# Substitutions in a minibinder against a cation antiporter

Our target is a cation antiporter from Alphaproteobacteria, or possibly one domain of it: MKLVLRIYYSINLFVYFLYELLVSSVQVAWDVLTPEMKARPILVVVPLDAKTDLELMLTANIISLTPGTLSIDLSADRTELLVHSMFGAKDPEGEIAAMKHGIERRVLRATRGVHLA

Our starting minibinder is: GEEEYYELIKEFREKVKEKGVLKGEEAFEFLGKLIYILAGELSPFEMGEKAVEKALKIIKEYYPNDPVQGSILFMAAANYSPYALYYDKEKRLQ

Here is the predicted structure of the unmutated complex.
């Protein structure tokens, strides 16, 4: 049962990542090519529910692979991730939520083989 | 070198903790300092190898037994070029 769910959630994570990669790449390319300053950067701390090395590495590094967001540093107790986002100033809480519910939750579903609400 | 990276992270983590979020100029300042530490003042187009080499030195010094932190810094250095181009655009437009 868990193996089937882990496979399903891993595919879901990969598809989600490809979607975010495409959307974010277009956004960054558009901003670079325009004459106006569209970036509204933030530096934030994202609280993590990930615990294992695999969960932490996947969560943090998928964020870095997403154009426009970059994982900087994991706290010493491994509960908080320092993240730079190029376009987050309009809604910093929404950026944190997207990283937690879009990326981290999908990572946890894939690694743990369970549905997480 | 390596101590500068660690001190930069410590400083800005404390600022974010105090203010909840750093926006605008402060968030941009962090990026500029990080790029300088990893790549120096060389062109963003030619600094990828040097940024990764610098990151590996910092990992060996500060995170030799922490593959998670090591991977985070390595990926930041490996993906810094889009941010260097962005930082350069922001500086020219100000």

Every structure and outcome here is a computed prediction, and nothing has been measured.

## L34Y

We begin in the binder's second helix with L34Y, which leaves predicted affinity about where it was. Leu34 only grazes the target's Ile72, whereas tyrosine rests against it, and binder Ser71 picks up target Met57. The extra contact brings no evident benefit, so the starting design remains our baseline.

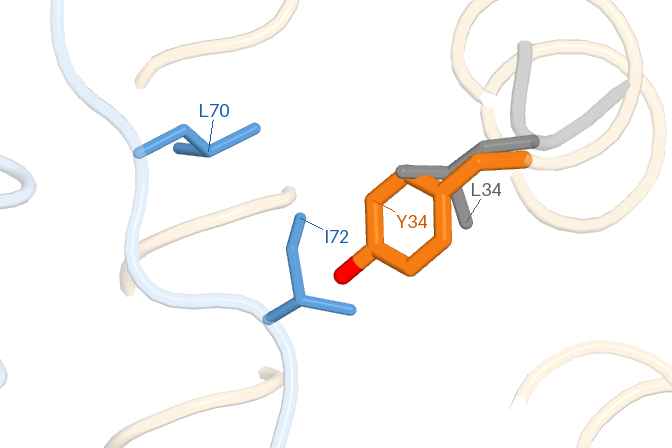
L34Y beside target Leu70 and Ile72, with the old side chain gray, the new one orange and target residues blue. Each close-up shows one of several predicted models, with close polar atoms joined by dashes; the text follows the consensus of the predictions, so the two can differ.

## V21A and K23D

This variant pairs V21A with K23D in a binder loop, and the calculation shows no real preference. Val21 lies against the target's Ile42, Val44 and Pro92, while alanine merely brushes Leu43 and Val44. Lys23 leans on target Pro92, while aspartate skims Pro41, Ile42 and Ala89. The original side-chain contacts seem dispensable, and we keep the baseline.

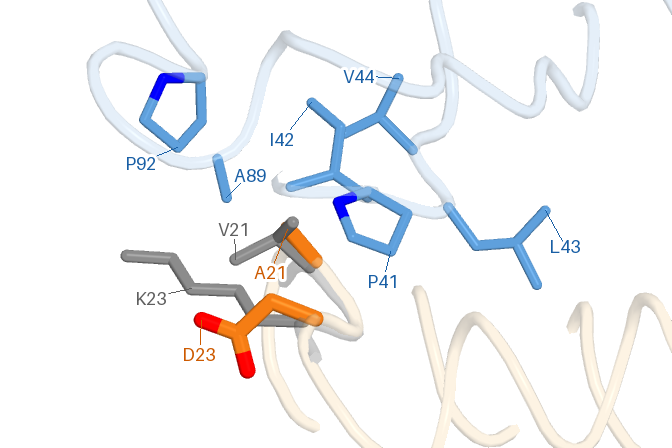
V21A and K23D with target Pro41 through Val44, Ala89 and Pro92.

## L93M

At the end of the binder's fourth helix, L93M performs much like the baseline in silico. Leucine sits against target Met37, and methionine settles against Glu36 instead. That looks like an even trade, and we do not carry it forward.

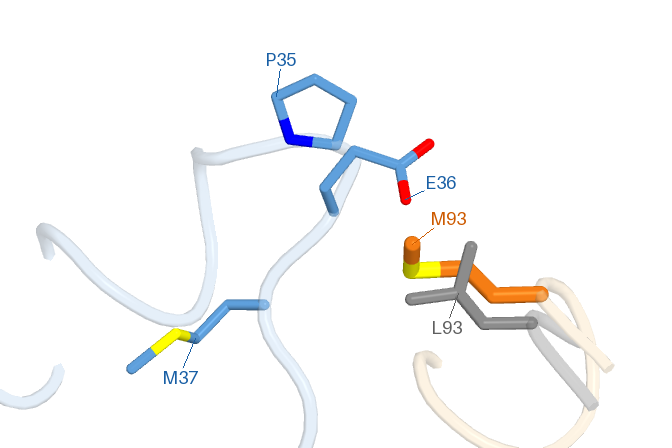
L93M near target Pro35, Glu36 and Met37.

## V16M and L93I

Now we combine V16M, in the first helix, with L93I, and predicted affinity holds steady. Methionine keeps valine's contacts with target Leu43 and Val44 but exchanges Val45 for Leu82. Isoleucine meets target Met37 just as leucine does. Elsewhere, binder Arg13 loses its salt bridge to target Glu80. Both positions appear to tolerate another hydrophobic residue, at least together, and the baseline stands.

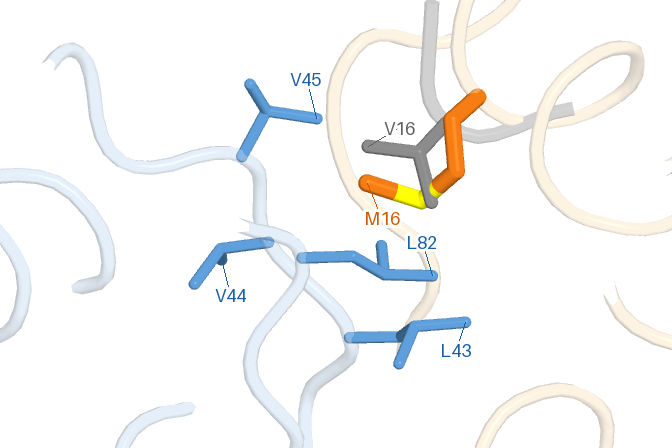
V16M with target Leu43, Val44, Val45 and Leu82.

## N79R

N79R, in the fourth helix, is expected to make little difference to affinity. Asn79 has only glancing contact with target Ser64, Leu65 and Leu70. Arginine forms a hydrogen bond to the Ser64 backbone, and binder Met75 also reaches that serine. Perhaps the cost of ordering a long, flexible side chain cancels the gain. We stay with asparagine.

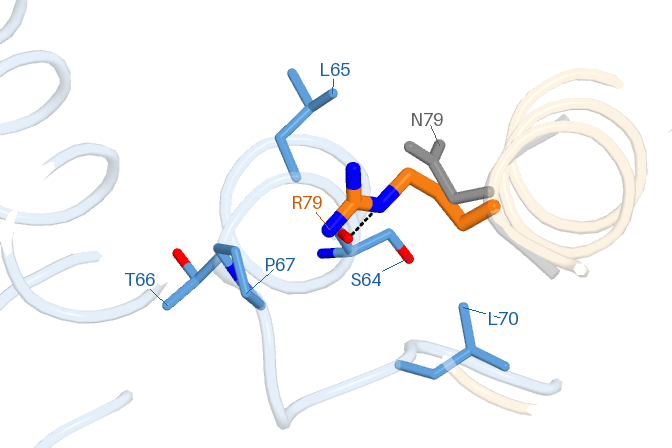
N79R near target Ser64 through Pro67 and Leu70.

## K89Y

Farther along that helix comes K89Y, which the calculation neither favors nor disfavors. Lys89 forms a salt bridge with target Asp31 and hydrogen bonds to the backbone of Asp31, Thr34 and Glu36. Tyrosine finds no lasting contact at all. The contacts do not explain why this costs so little, and lysine stays in the baseline.

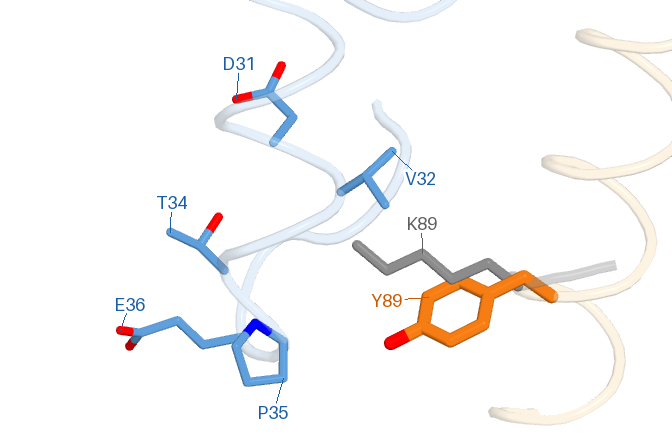
K89Y with target Asp31, Val32 and Thr34 through Glu36.

## Y83D

Still in the fourth helix, we make Y83D, and predicted affinity rises sharply. Tyr83 lies across target Gly68, Thr69, Leu70 and Met86, hydrogen bonding to the backbone from Gly68 to Leu70. Aspartate simply rests against Gly68 and Leu70.

Now consider the rest of the binder. Phe28 gains target Met86, Asn79 gains Ser64 and Pro82 gains Pro67, although Val68 loses target Leu56 and Ala76 loses Leu70. One reading is that removing the bulky ring lets the surrounding surface settle against the target loop. This variant becomes our baseline.

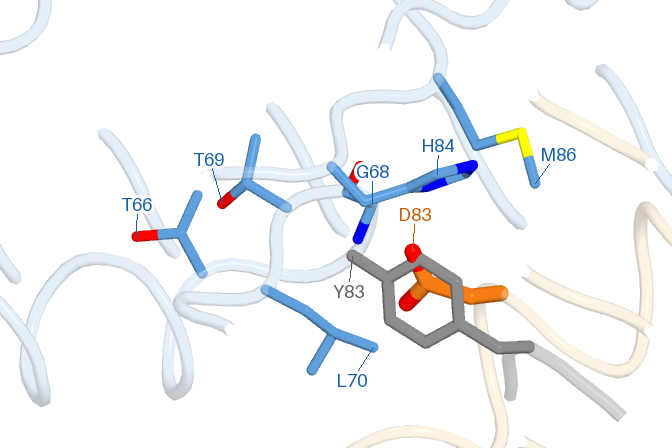
Y83D among target Thr66, Gly68, Thr69, Leu70, His84 and Met86.

## K89S

We return to position 89 with K89S, and the modelled interface deteriorates markedly. Lysine reaches the backbone of target Asp31, Thr34 and Glu36, also bonds to the Thr34 side chain, and lies against Met37. Serine hardly reaches Val32. Binder Tyr86 also loses target Val28 and its hydrogen bond to Asp31, and binder Gln69 loses its packing against Asp73.

Remember that replacing this lysine with tyrosine is tolerated in the starting design. Its importance may therefore depend on Asp83, or on what replaces it. We keep Lys89.

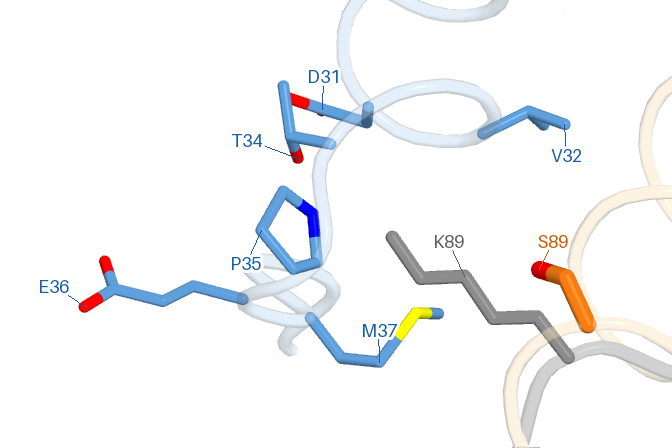
K89S with target Asp31, Val32 and Thr34 through Met37.

## A27L

In the second helix, A27L is strongly disfavored by the calculation. Ala27 fits against target Pro41 and Ile42 while its backbone bonds to His84. Leucine touches these same residues but lacks the hydrogen bond. The backbone bond between binder Gly24 and target Pro41 goes too, as does the contact of binder Phe12 with Leu43.

A new salt bridge from binder Lys17 to target Glu80 does not compensate. The larger side chain probably wedges the backbones apart, so alanine stays.

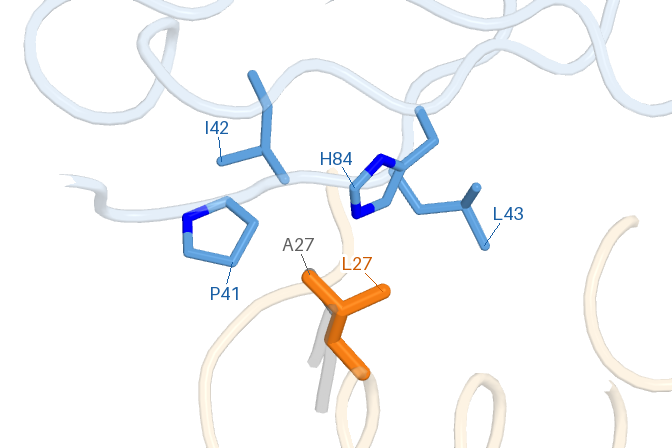
A27L beside target Pro41, Ile42, Leu43 and His84.

## L31W

One turn along, L31W underperforms in silico by a wide margin. Leucine rests on target His84, and tryptophan adds Leu70. But binder Gly24 and Ala27 lose their hydrogen bonds to target Pro41 and His84, and binder Phe28 leaves Met86. Once more, added bulk seems to disturb a close backbone fit. We retain leucine.

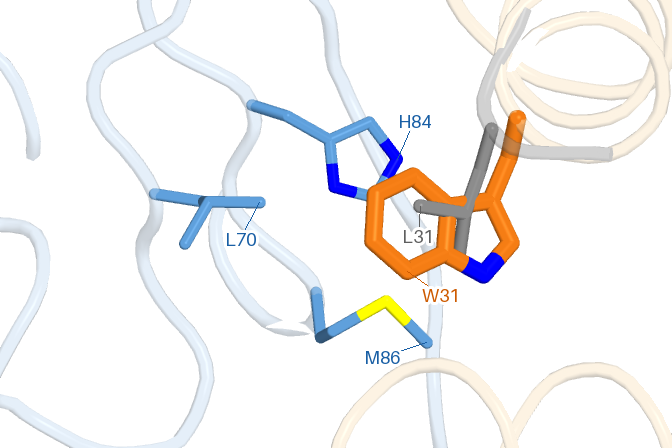
L31W with target Leu70, His84 and Met86.

## N79F

Back in the fourth helix, N79F is expected to reduce affinity. In this baseline Asn79 sits against target Ser64 and Leu65, and phenylalanine keeps only Leu65. Despite some gains elsewhere, binder Pro82 loses target Pro67, and Asp83 loses Gly68 and Leu70. Since the starting design tolerates arginine here, the trouble may be the rigid, nonpolar ring more than size alone. The baseline is unchanged.

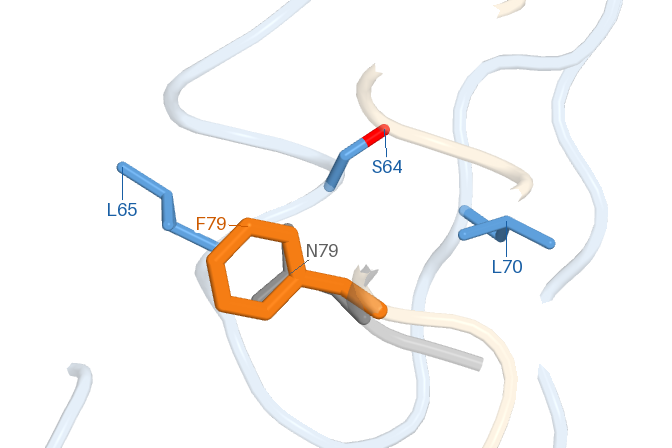
N79F near target Ser64, Leu65 and Leu70.

## E90I

With E90I, toward the end of the same helix, predicted affinity falls. Glutamate and isoleucine both lie against target Met37. Binder Tyr86 gains target Phe87, while binder Gln69 loses its packing against Asp73. These small shifts offer no clear explanation, and we leave the substitution behind.

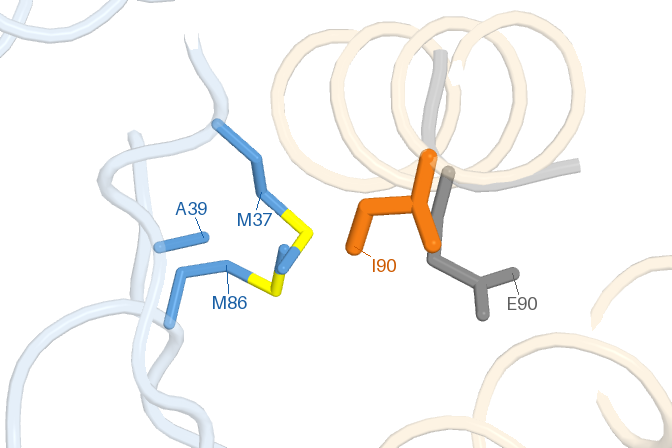
E90I with target Met37, Ala39 and Met86.

## L22E

Next is L22E, in the loop after the first helix, and the calculation disfavors it. Both residues make a backbone-to-backbone hydrogen bond with target Leu43, but only leucine also nestles against that residue. A charged carboxylate is presumably a poor partner for this hydrophobic spot, and Leu22 stays.

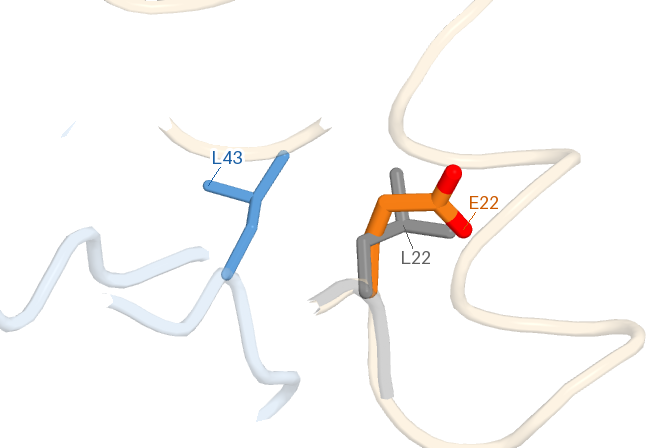
L22E beside target Leu43.

## V68L

Early in the fourth helix we make V68L, and predicted affinity falls steeply. Valine contacts target Asp53, Met57 and Arg78. Leucine gives up Asp53 and adds Leu56 and Leu74. Far along the helix, binder Leu85 loses target Val32, and Tyr86 loses its hydrogen bond to Asp31. One extra carbon may be enough to shift how the whole helix sits. We keep valine.

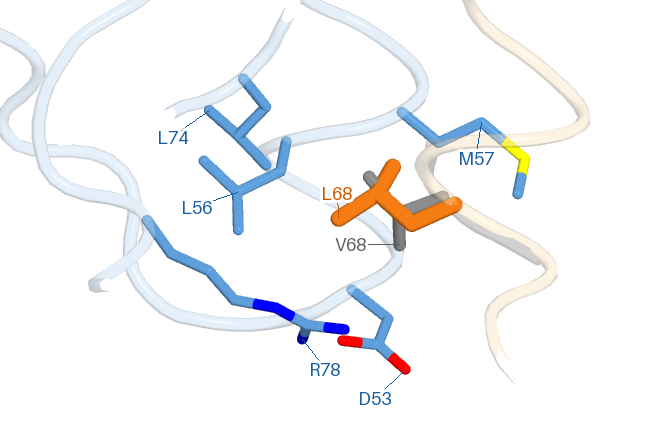
V68L among target Asp53, Leu56, Met57, Leu74 and Arg78.

## Y86L

Later in that helix we try Y86L, and the modelled interface improves. Tyrosine contacts target Val28, Asp31, Ala39 and Met86, with a hydrogen bond to Asp31. Leucine gives up that bond and Ala39 but adds Val32 and Phe87.

Binder Leu31 and Asp83 now reach target Met86, and Lys89 forms a salt bridge with Asp31, though Leu85 loses Val32. A compact aliphatic side chain seems to suit this largely hydrophobic patch. Y86L joins Y83D in the baseline.

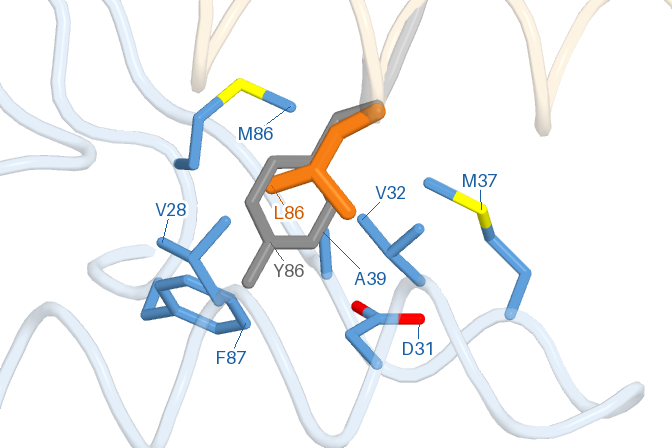
Y86L with target Val28, Asp31, Val32, Ala39, Met86 and Phe87.

## F28Y and D83L

Together, F28Y in the second helix and D83L in the fourth are expected to reduce affinity greatly. Either ring at position 28 contacts target Met37, Pro41 and Met86. In this baseline Asp83 hydrogen bonds to the backbone of target Gly68. Leucine keeps the packing and adds His84, but loses that bond. Binder Asn79 also leaves target Ser64, and Asp66 loses its salt bridge to Arg78.

That fits a preference for a small, polar residue at position 83, but we cannot separate the two substitutions. Neither is kept.

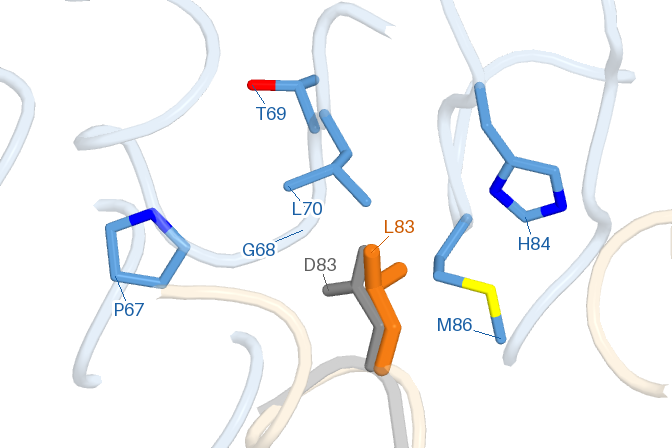
D83L near target Pro67 through Leu70, His84 and Met86.

## Y80L and E90Y

The variant with Y80L and E90Y, both in the fourth helix, outperforms the baseline in silico. Tyr80 lies against target Leu70, which leucine only brushes. Tyrosine at position 90 meets target Met37, as glutamate does, and binder Asp83 loses Met86.

An aromatic ring can be a good partner for methionine, and less bulk at position 80 might ease the fit, but the contacts do not tell us which substitution matters. We carry both forward.

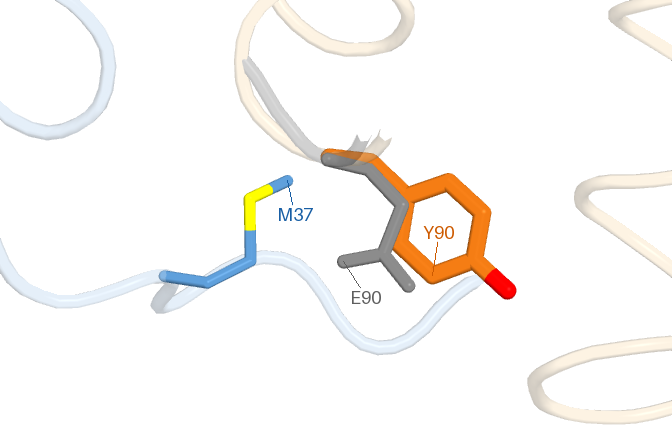
E90Y beside target Met37.

## The resulting design and what the target wants

The best design overall carries Y80L, Y83D, Y86L and E90Y. It far outperforms the start in silico, and its interface is predicted with confidence.

Its sequence is: GEEEYYELIKEFREKVKEKGVLKGEEAFEFLGKLIYILAGELSPFEMGEKAVEKALKIIKEYYPNDPVQGSILFMAAANLSPDALLYDKYKRLQ

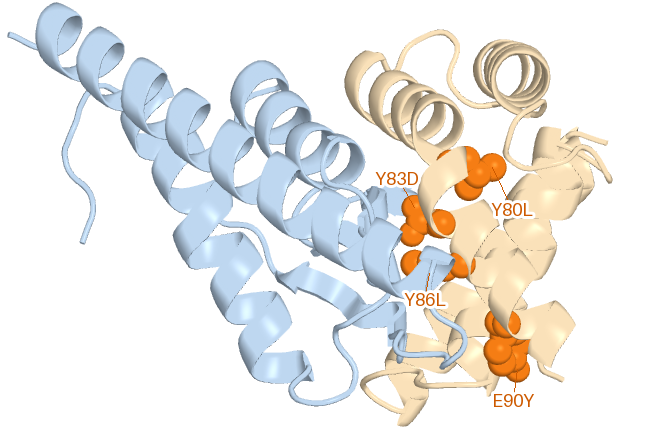
The whole complex, with the target pale blue, the binder pale orange and side chains that differ from the start as orange spheres.

So what do the predictions favor? Along the target's Pro41 to Val45, they favor a close backbone fit through binder Leu22 and Gly24, with a hydrophobic side chain at position 22, a tiny one at 27 and leucine over tryptophan at 31. Binder Phe12, Val16 and Phe30 add nonpolar contact with target Leu43. Binder Arg13 and Gln69 supply polar partners for target Asp73, though no variant tests them.

Along the binder's fourth helix, the predictions favor valine at 68 against target Met57, a polar residue at 79 by Ser64, and a short aspartate at 83 by Gly68 and Leu70. They favor leucine at 86 in the patch formed by target Val28, Val32, Met86 and Phe87. With Asp83 in place, they prefer lysine over serine at 89, where it reaches target Asp31 and the nearby backbone. Binder Leu80 and Tyr90 are supported only as a pair.

The calculations argue against extra bulk at binder positions 27, 31 and 68, phenylalanine at 79, glutamate at 22 and isoleucine at 90. Against this target, a larger side chain often gains a local contact while loosening others, so the predictions favor residues that let the whole interface sit close.